# Reshaping a nanobody against the UPF0301 protein Cflav_PD2791

Our starting design is a nanobody of 125 residues, and its target is the bacterial UPF0301 protein Cflav_PD2791, or possibly one domain of it.

The target sequence: MIEIPKFLKGQLLLDSGQLSGSFFQRTVVLVCQHDAEGALGLVLNRDSGNKLGEMVLADLPEQLTDNALYLGGPVQLSALSYLYSDTYLPEASVLPNVELGHSLETLVELGESFSPGKRIKLFAGYAGWSPGQLEEEMKRKAWLTHPATVDLVFDTDPDDLWQYVLKQKGGMYRVLAQMPEDVSLN

The starting nanobody: EVQLVESGGGLVEAGGSLRLSCVASGLEGLLLGMAWFRQVPGQEREFVSHIVFLGNITYYADSVKGRFTISRDNAKNAMYLQMNELKPDDTAVYYCAASQDYPDDGDDEDEYQFWGQGTQVTVSS

Predicted starting complex, target first:
């Protein structure tokens, strides 16, 4: 018996093939928060084509200025979010070793620190769900789920991420991964 | 708190050029657009130019198109307005404005949450 968790924090949501023509076509979304009041997620594989320094008029560490800015979702494009990982983050908010933050001041401090295990991913905007909305979308099978890991969030090529996860799931998911894209997102 | 400071205004002969700068500080999120407006005392504020940062899309009022260029320098945290072929009718206080909302109507001053104090441009005949 497979049970679907009531709340999906720490899961990747993958377009099941039903989201053609929307912002979410072939997306992989990290669920960062999910409770009775709704959900918040970040799309991991939509590069905005902009860098952080183009959108923030502040002195930034060189590492952050040139960092790619992803479109985390269609809601509030001025909202800056970051995902952060390092060797050991025992109190990480999303899943073990994956922290969500929104403070530019904290992000600058993270960018100035040296750590071999440090990983940062930056987002404009986010995906938002009203109370009960994500649960209803799951009942319609709009999303496939897969546990998030540090390497899927940070180290896997965004251009390949959706197909990569589907191929690892195997079976008929491998067939879905081979299908041509139905709609351009331009 | 976002603060915008304009500079580069001054007195110039008709046909001359000026470059205005706008420097911002105190940003807590992303800017989605910036603009230049101008105002002659006793008249309504007039749209000059704006830039939408996602996609780097620029727009100009018809009265300045081809003479003015809006641009951005990320390394200096600055937005510029290059003003060429200046006319006496360009005389005004020029204001820098910025938005954290997507500027659907970027020529509408109500789209901008942050404003500078202005810099005077005077074009003599």
């Amino acid at each position: 018996m497979i049970e679907i968790p009531k709340f999906l924090k720490g899961q990747l949501l993958l377009d099941s093939g039903q989201l053609s023509g929307s912002f979410f076509q072939r997306t992989v979304v990290l669920v960062c928060q999910h409770d009775a009041e709704g959900a918040l997620g970040l799309v991991l594989n939509r590069d905005s084509g902009n860098k952080l320094g183009e959108m923030v008029l502040a002195d930034l560490p060189e590492q952050l200025t040139d960092n790619a800015l992803y479109l985390g979702g269609p809601v509030q494009l001025s909202a800056l979010s970051y995902l952060y990982s390092d060797t050991y983050l025992p109190e990480a908010s999303v899943l073990p070793n994956v922290e969500l933050g929104h403070s530019l001041e904290t992000l600058v401090e993270l960018g100035e620190s040296f750590s071999p295990g440090k990983r940062i991913k930056l987002f404009a905007g986010y995906a938002g769900w009203s109370p009960g909305q994500l649960e209803e979308e799951m009942k319609r099978k709009a999303w496939l789920t897969h546990p998030a890991t540090v390497d899927l969030v940070f180290d896997t090529d965004p251009d390949d991420l959706w197909q990569y996860v589907l191929k690892q799931k195997g079976g008929m998911y491998r067939v879905l991964a081979q299908m041509p894209e139905d709609v351009s997102l331009n | 708190e976002v603060q915008l400071v304009e500079s580069g205004g001054g007195l110039v002969e008709a046909g001359g050029s000026l470059r205005l700068s706008c420097v911002a500080s105190g940003l807590e999120g992303l800017l989605l657009g910036m603009a230049w407006f101008r105002q002659v005392p006793g008249q309504e504020r007039e749209f000059v130019s704006h830039i939408v940062f996602l996609g780097n899309i620029t727009y100009y009022a018809d009265s300045v198109k081809g003479r003015f260029t809006i641009s951005r320098d990320n390394a200096k945290n600055a937005m510029y307005l290059q003003m060429n072929e200046l006319k006496p009718d360009d005389t005004a206080v020029y204001y820098c404005a910025a938005s954290q909302d997507y500027p659907d109507d970027g020529d509408d001053e109500d789209e901008y949450q942050f404003w500078g104090q202005g810099t005077q441009v005077t074009v003599s005949s």

Numbering runs sequentially along each chain, with no antibody scheme. Every structure and every effect you will meet comes from a prediction model, with nothing measured.

Look first at how the nanobody sits. In CDR1, L30 nestles among the target's M55, S78, L80 and A124 and forms a backbone hydrogen bond with S78. Its neighbour L31 bonds to the backbone of M55, while L32 lies against target L77 and S78. From CDR2, F53 and L54 also cover M55, and CDR3 reaches S78 through Q100. The framework joins in, with A24, R72, N74 and N77 lining the target stretch from G53 to D59.

Each variant mutates the binder and is compared with the incumbent, the best design so far.

## 1. L54H

We begin in CDR2 with L54H, which is predicted to bind far more weakly. The leucine rests on two greasy target residues, M55 and L77. With histidine, the model cannot place the nanobody reliably. A polar ring may be a poor substitute with these neighbours around it, though we have no trustworthy pose to check.

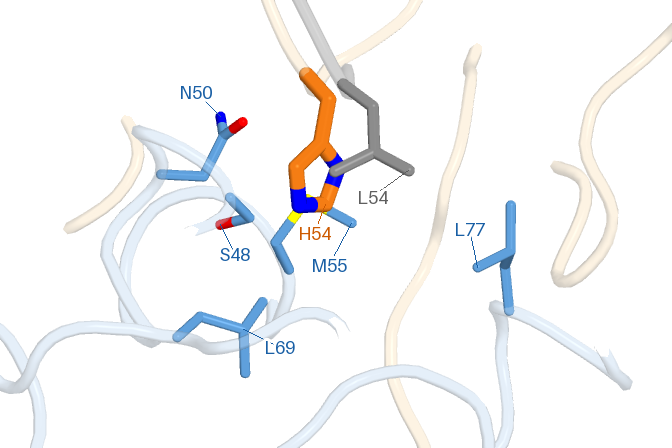
L54H laid onto the earlier pose near target N50, M55 and L77, with the old side chain gray, the new one orange and target residues blue. In every panel, a dashed line is a polar contact in that particular model; the text counts only contacts that most of the models share.

## 2. L30D

Next comes L30D in CDR1, and it scores far below the incumbent. Leucine fills the mostly nonpolar pocket formed by target M55, S78, L80 and A124. Aspartate would bury a charge there with no opposite charge to meet it, which plausibly explains why no dependable pose emerges.

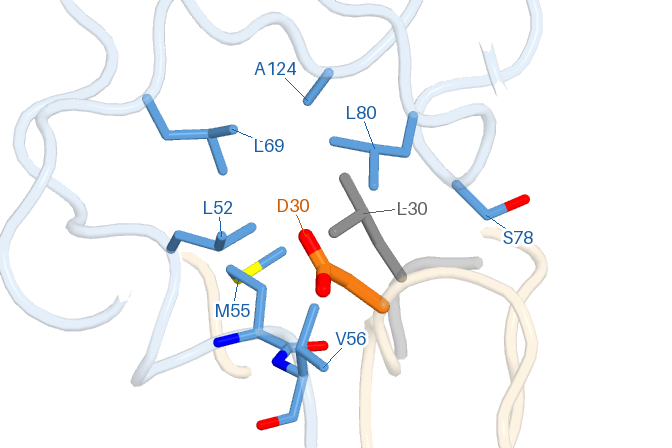
L30D laid onto the earlier pose, among target M55, S78, L80 and A124.

## 3. G106A

G106A adds a methyl group in CDR3 and ranks worse. The glycine has no lasting contact with the target, yet the pose becomes uncertain with alanine. Contacts do not explain this; perhaps the loop needs glycine's backbone freedom.

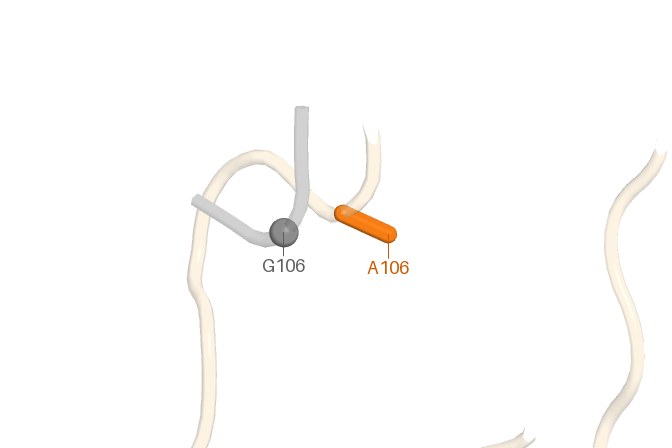
G106A, with no target residue close enough to be drawn.

## 4. G29L + L30Y + F53T

The combination G29L + L30Y + F53T is predicted to bind much worse. Binder G29 only grazes target M55, V56 and S78, and leucine adds bulk there. Tyrosine brings a large ring to the L30 pocket, and threonine removes the ring that covers M55. The variant has no reliable pose, and any of these mutations could be responsible.

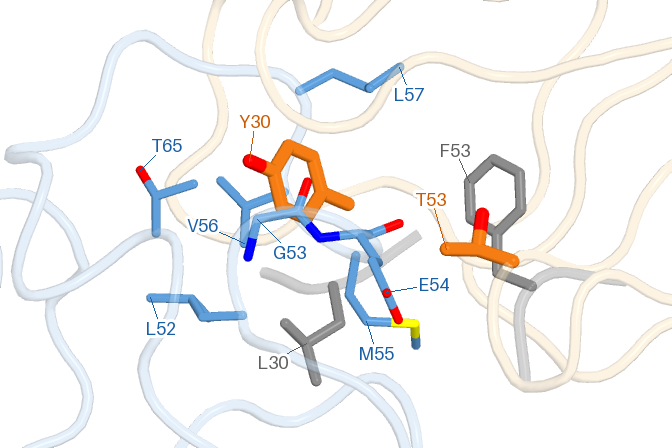
L30Y and F53T laid onto the earlier pose, with target residues including E54, M55 and V56.

## 5. L27N + L30F + G55D

With L27N + L30F + G55D, the design falls far below the incumbent in score. Binder L27 brushes target M55, V56, L57 and L104, and binder G55 skims target N50; both become polar. Phenylalanine keeps position 30 hydrophobic but may be too broad for the pocket. With the placement uncertain, we cannot separate these effects.

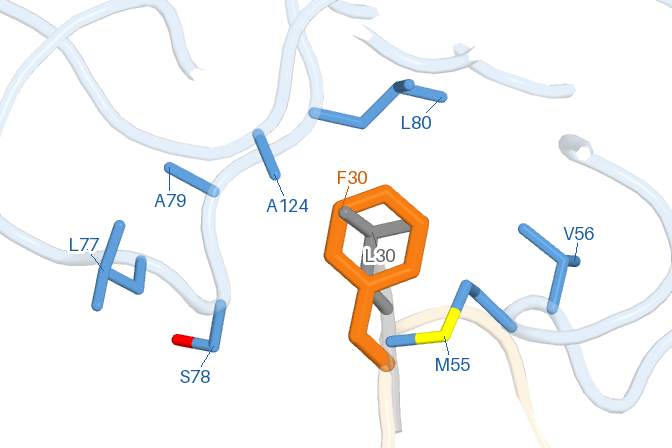
L30F beside target M55, S78, L80 and A124.

## 6. L27I

L27I, in CDR1, ranks about level with the incumbent, which stays in place. The leucine's glancing touches on target M55, V56, L57 and L104 give way to no consistent contact at all. They seem to contribute little in this design.

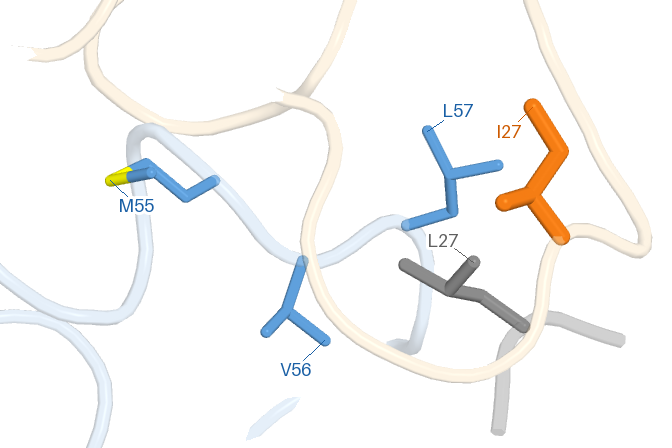
L27I near target M55, V56 and L57.

## 7. L32D + F53Y + Q100H

Now take L32D + F53Y + Q100H, for which predicted binding is far weaker. Binder L32 lies against target L77 and S78, F53 covers M55, and Q100 meets S78. No convincing pose survives. A charge beside target L77 is a natural suspect, but the new hydroxyl and imidazole could matter too.

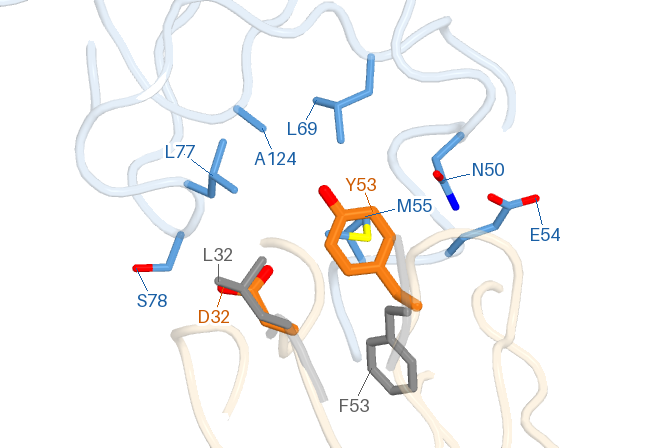
F53Y and L32D laid onto the earlier pose, near target N50, M55, L77 and S78.

## 8. F53L

F53L, in CDR2, is predicted to bind more tightly and becomes the incumbent. Like phenylalanine, leucine leans on target M55 and makes a backbone hydrogen bond to target N50. The partners are unchanged, so contacts alone do not explain the gain. A smaller aliphatic side chain may simply settle more comfortably against methionine.

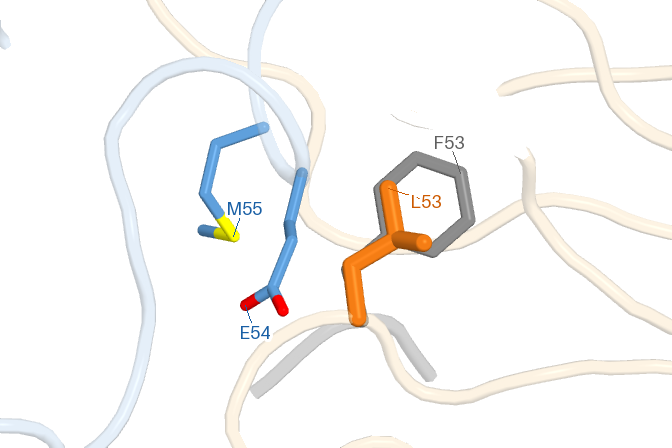
F53L next to target E54 and M55.

## 9. L30I

On that background, L30I ranks worse. Isoleucine keeps the contacts with target M55, S78, L80 and A124, keeps the backbone bond to S78, and even reaches V56. Branching closer to the backbone may fit less easily in this setting. Notice that touching more residues need not improve a prediction.

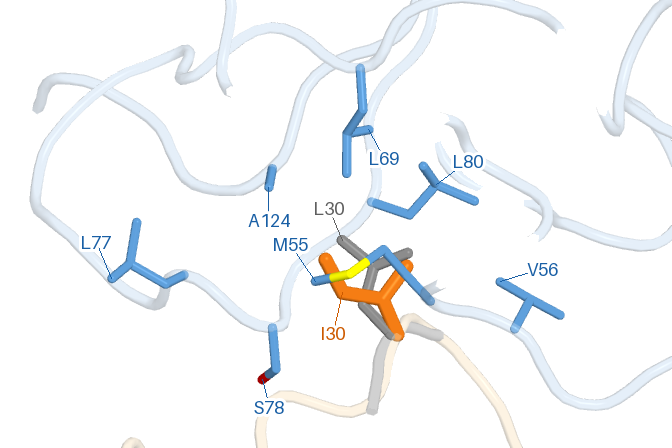
L30I among target M55, V56, S78, L80 and A124.

## 10. L32Y + I57D + D108S

L32Y + I57D + D108S scores far below the incumbent. Of the binder residues replaced, only L32 holds steadily to the target, at L77 and S78; I57 in CDR2 and D108 in CDR3 do not. The model finds no secure placement. Mutations away from the interface can disturb loops, so we cannot pin this on the tyrosine.

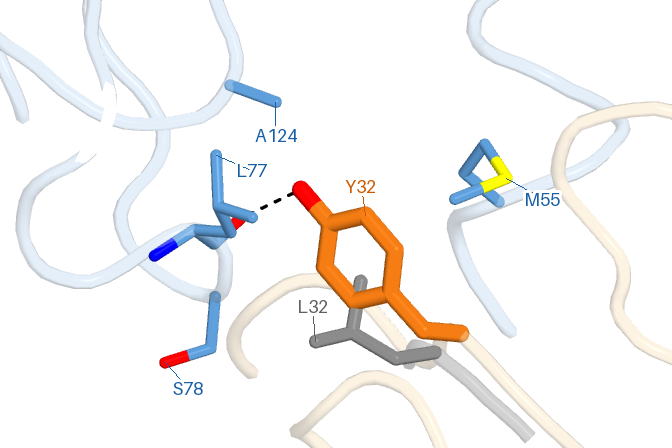
L32Y beside target M55, L77, S78 and A124.

## 11. L54H

We return to L54H, now alongside L53, and it is predicted to bind far worse. In this incumbent, L54 sits against target M55 and L71. Histidine again leaves the pose unresolved, suggesting that these surroundings still depend on leucine's nonpolar contact.

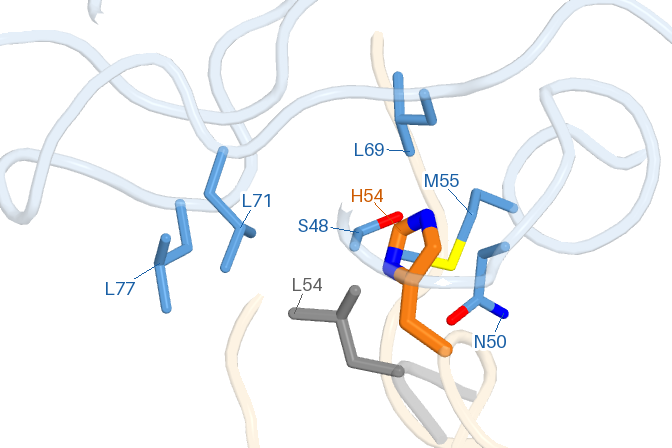
L54H laid onto the earlier pose, near target N50, M55, L71 and L77.

## 12. G29E + L30I + L54Y

For G29E + L30I + L54Y, the ranking is much worse, and the pose cannot be trusted. Glutamate puts a charge where glycine skirts target M55, V56 and S78, and tyrosine replaces the leucine against M55 and L71. L30I alone kept its pocket, so the other mutations probably contribute to the collapse.

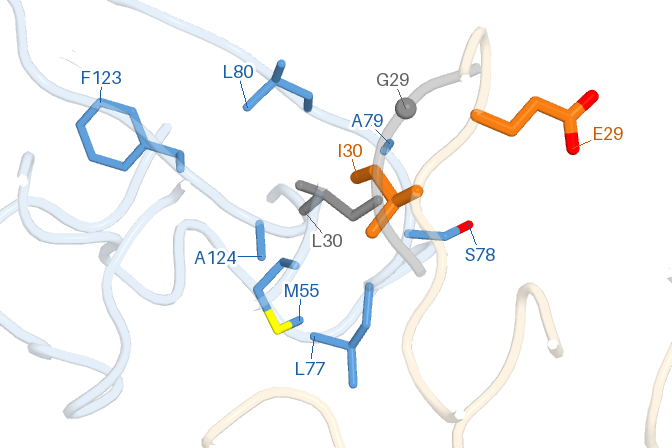
L30I and G29E laid onto the earlier pose, with target M55, S78, L80 and A124.

## 13. L30T + L31I + L54S

L30T + L31I + L54S is expected to bind far more weakly. Threonine and serine shrink two hydrophobic side chains that touch target M55. Isoleucine reshapes the residue that bonds to M55's backbone and contacts target L57. Lost nonpolar surface could explain the absence of a clear pose, though no mutation is isolated.

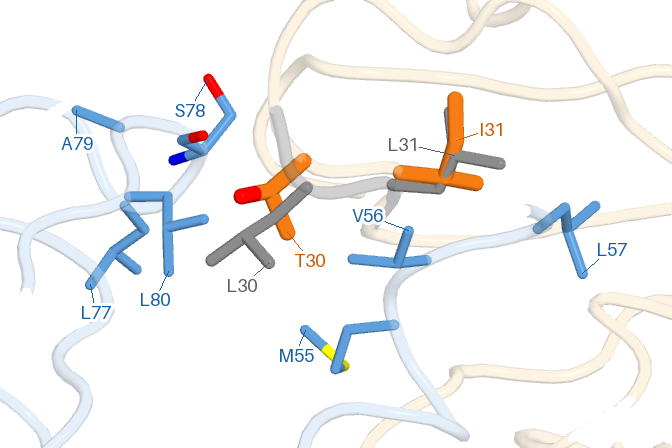
L30T and L31I laid onto the earlier pose, near target M55, L57, S78 and L80.

## 14. L27A + L30F + L54G

The variant L27A + L30F + L54G ranks far worse. Binder L27 now only grazes target L104, so alanine removes little direct contact. Phenylalanine may crowd the pocket by target L80, and glycine strips away the side chain against M55 and L71. The model again cannot settle on a placement.

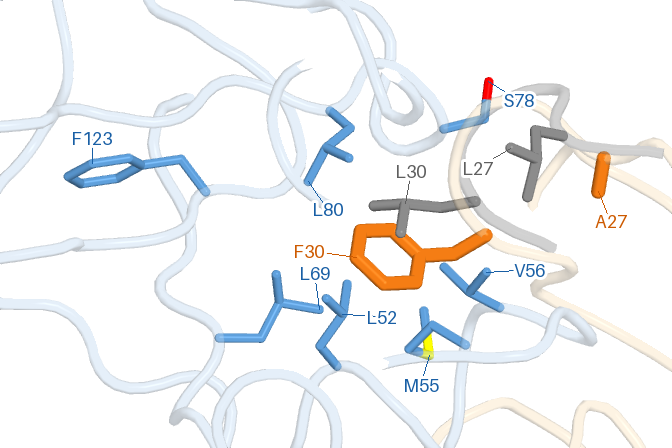
L30F and L27A laid onto the earlier pose, with target M55, V56, S78 and L80.

## 15. L30I + M34I + D105N

L30I + M34I + D105N scores above the incumbent and takes its place. I30 retains the pocket and the backbone bond to target S78. I34 contacts target L57 as methionine did, and position 105 stays off the interface. In the framework, binder N77 gains a backbone bond with target A58, and binder M79 now meets target L57.

Recall that L30I alone ranked worse. Its companions apparently change the balance, perhaps by reseating the framework, but we cannot divide the credit.

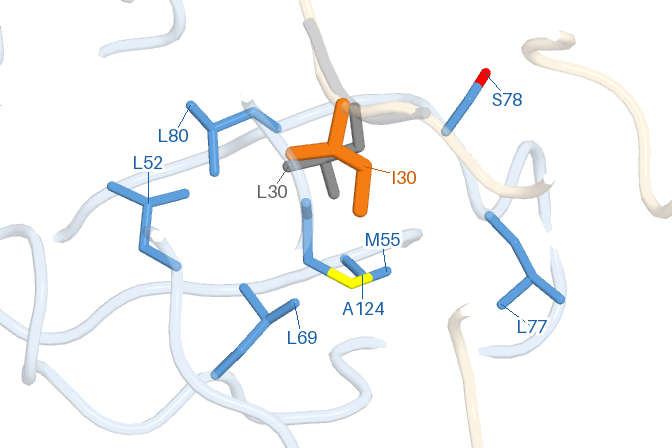
L30I among target M55, L69, S78, L80 and A124.

## 16. L32Y + L54H + Y102I

L32Y + L54H + Y102I is predicted to bind better, and all three mutations are carried forward. Y32 keeps target L77, trades S78 for M55, and hydrogen-bonds to the backbone of L77. H54 leaves target M55 and L71 for the polar N50. I102 just brushes target L77, where tyrosine had no stable contact.

The surroundings shift too. Binder E28 now touches target L104 and bonds to its backbone, and binder L27 moves from target V56 to L57. Binder A24 loses its backbone bond with target L57, and L53 loses its bond to N50.

Why is histidine tolerated now? Possibly Y32 takes over covering M55, freeing position 54 for a polar partner. That remains an inference, since the mutations arrive together.

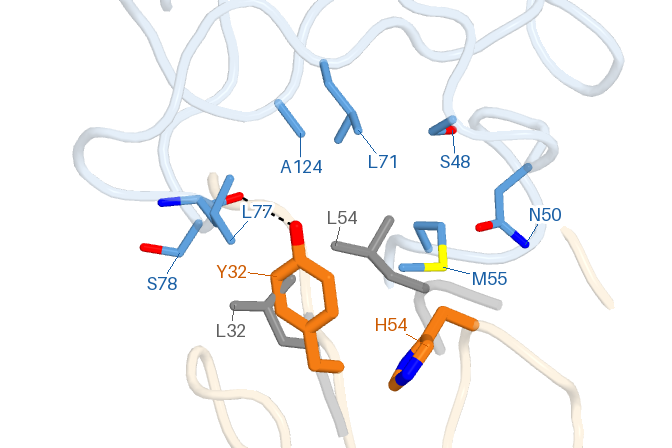
L32Y and L54H near target N50, M55, L71 and L77.

## 17. Y32L + L53F + H54I

Y32L + L53F + H54I scores far below the incumbent. L32 returns to target L77 and S78 without tyrosine's hydrogen bond, I54 lies on M55 instead of N50, and F53 regains the backbone bond to N50. Binder E28 lets go of target L104, while A24 and L27 resume their earlier contacts. The older arrangement largely returns, which suggests that the newer one matters, although undoing F53L may also cost something.

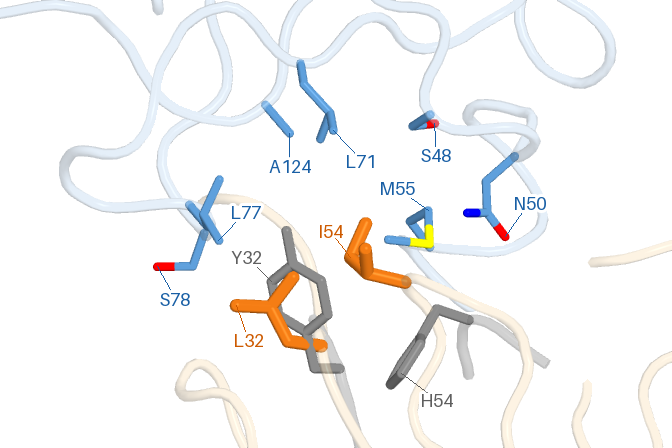
Y32L and H54I near target N50, M55, L77 and S78.

## What this target wants

The best design overall is variant 16, carrying L30I + L32Y + M34I + F53L + L54H + Y102I + D105N. It ranks far better than the start, and its interface is predicted with confidence.

Its sequence: EVQLVESGGGLVEAGGSLRLSCVASGLEGILYGIAWFRQVPGQEREFVSHIVLHGNITYYADSVKGRFTISRDNAKNAMYLQMNELKPDDTAVYYCAASQDIPDNGDDEDEYQFWGQGTQVTVSS

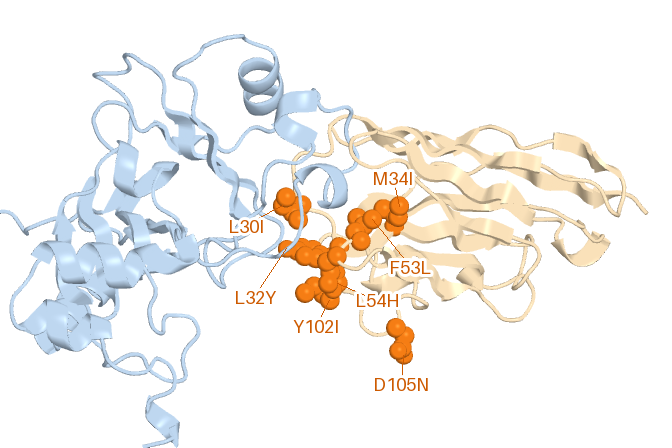
The final complex, target pale blue and binder pale orange, with side chains that differ from the start as orange spheres.

The predictions favor a hydrophobic cover around target M55, fastened by hydrogen bonds to the target's backbone. Binder position 30 calls for an aliphatic side chain in the pocket of M55, L69, S78, L80 and A124: leucine, or isoleucine in suitable company. At 53, leucine is preferred to phenylalanine. Tyrosine at 32, reaching M55 and L77, is favored together with H54 against N50 and I102; with leucine at 32, position 54 does best as leucine.

Around that core, the favored design keeps backbone bonds from binder I30 and L31 to target S78 and M55, with E28 on target L104 and Q100 on S78. Its framework residues R72 and N74 through N77 grip the target between G53 and T65.

The predictions argue against aspartate at 30, against L54H on its own, and against alanine at 106. Aromatics or threonine at 30 and aspartate at 32 also look unfavorable, though they appear only in combinations. Above all, judge each mutation with its neighbours, because the same side chain can rank worse alone and still belong to the best predicted design.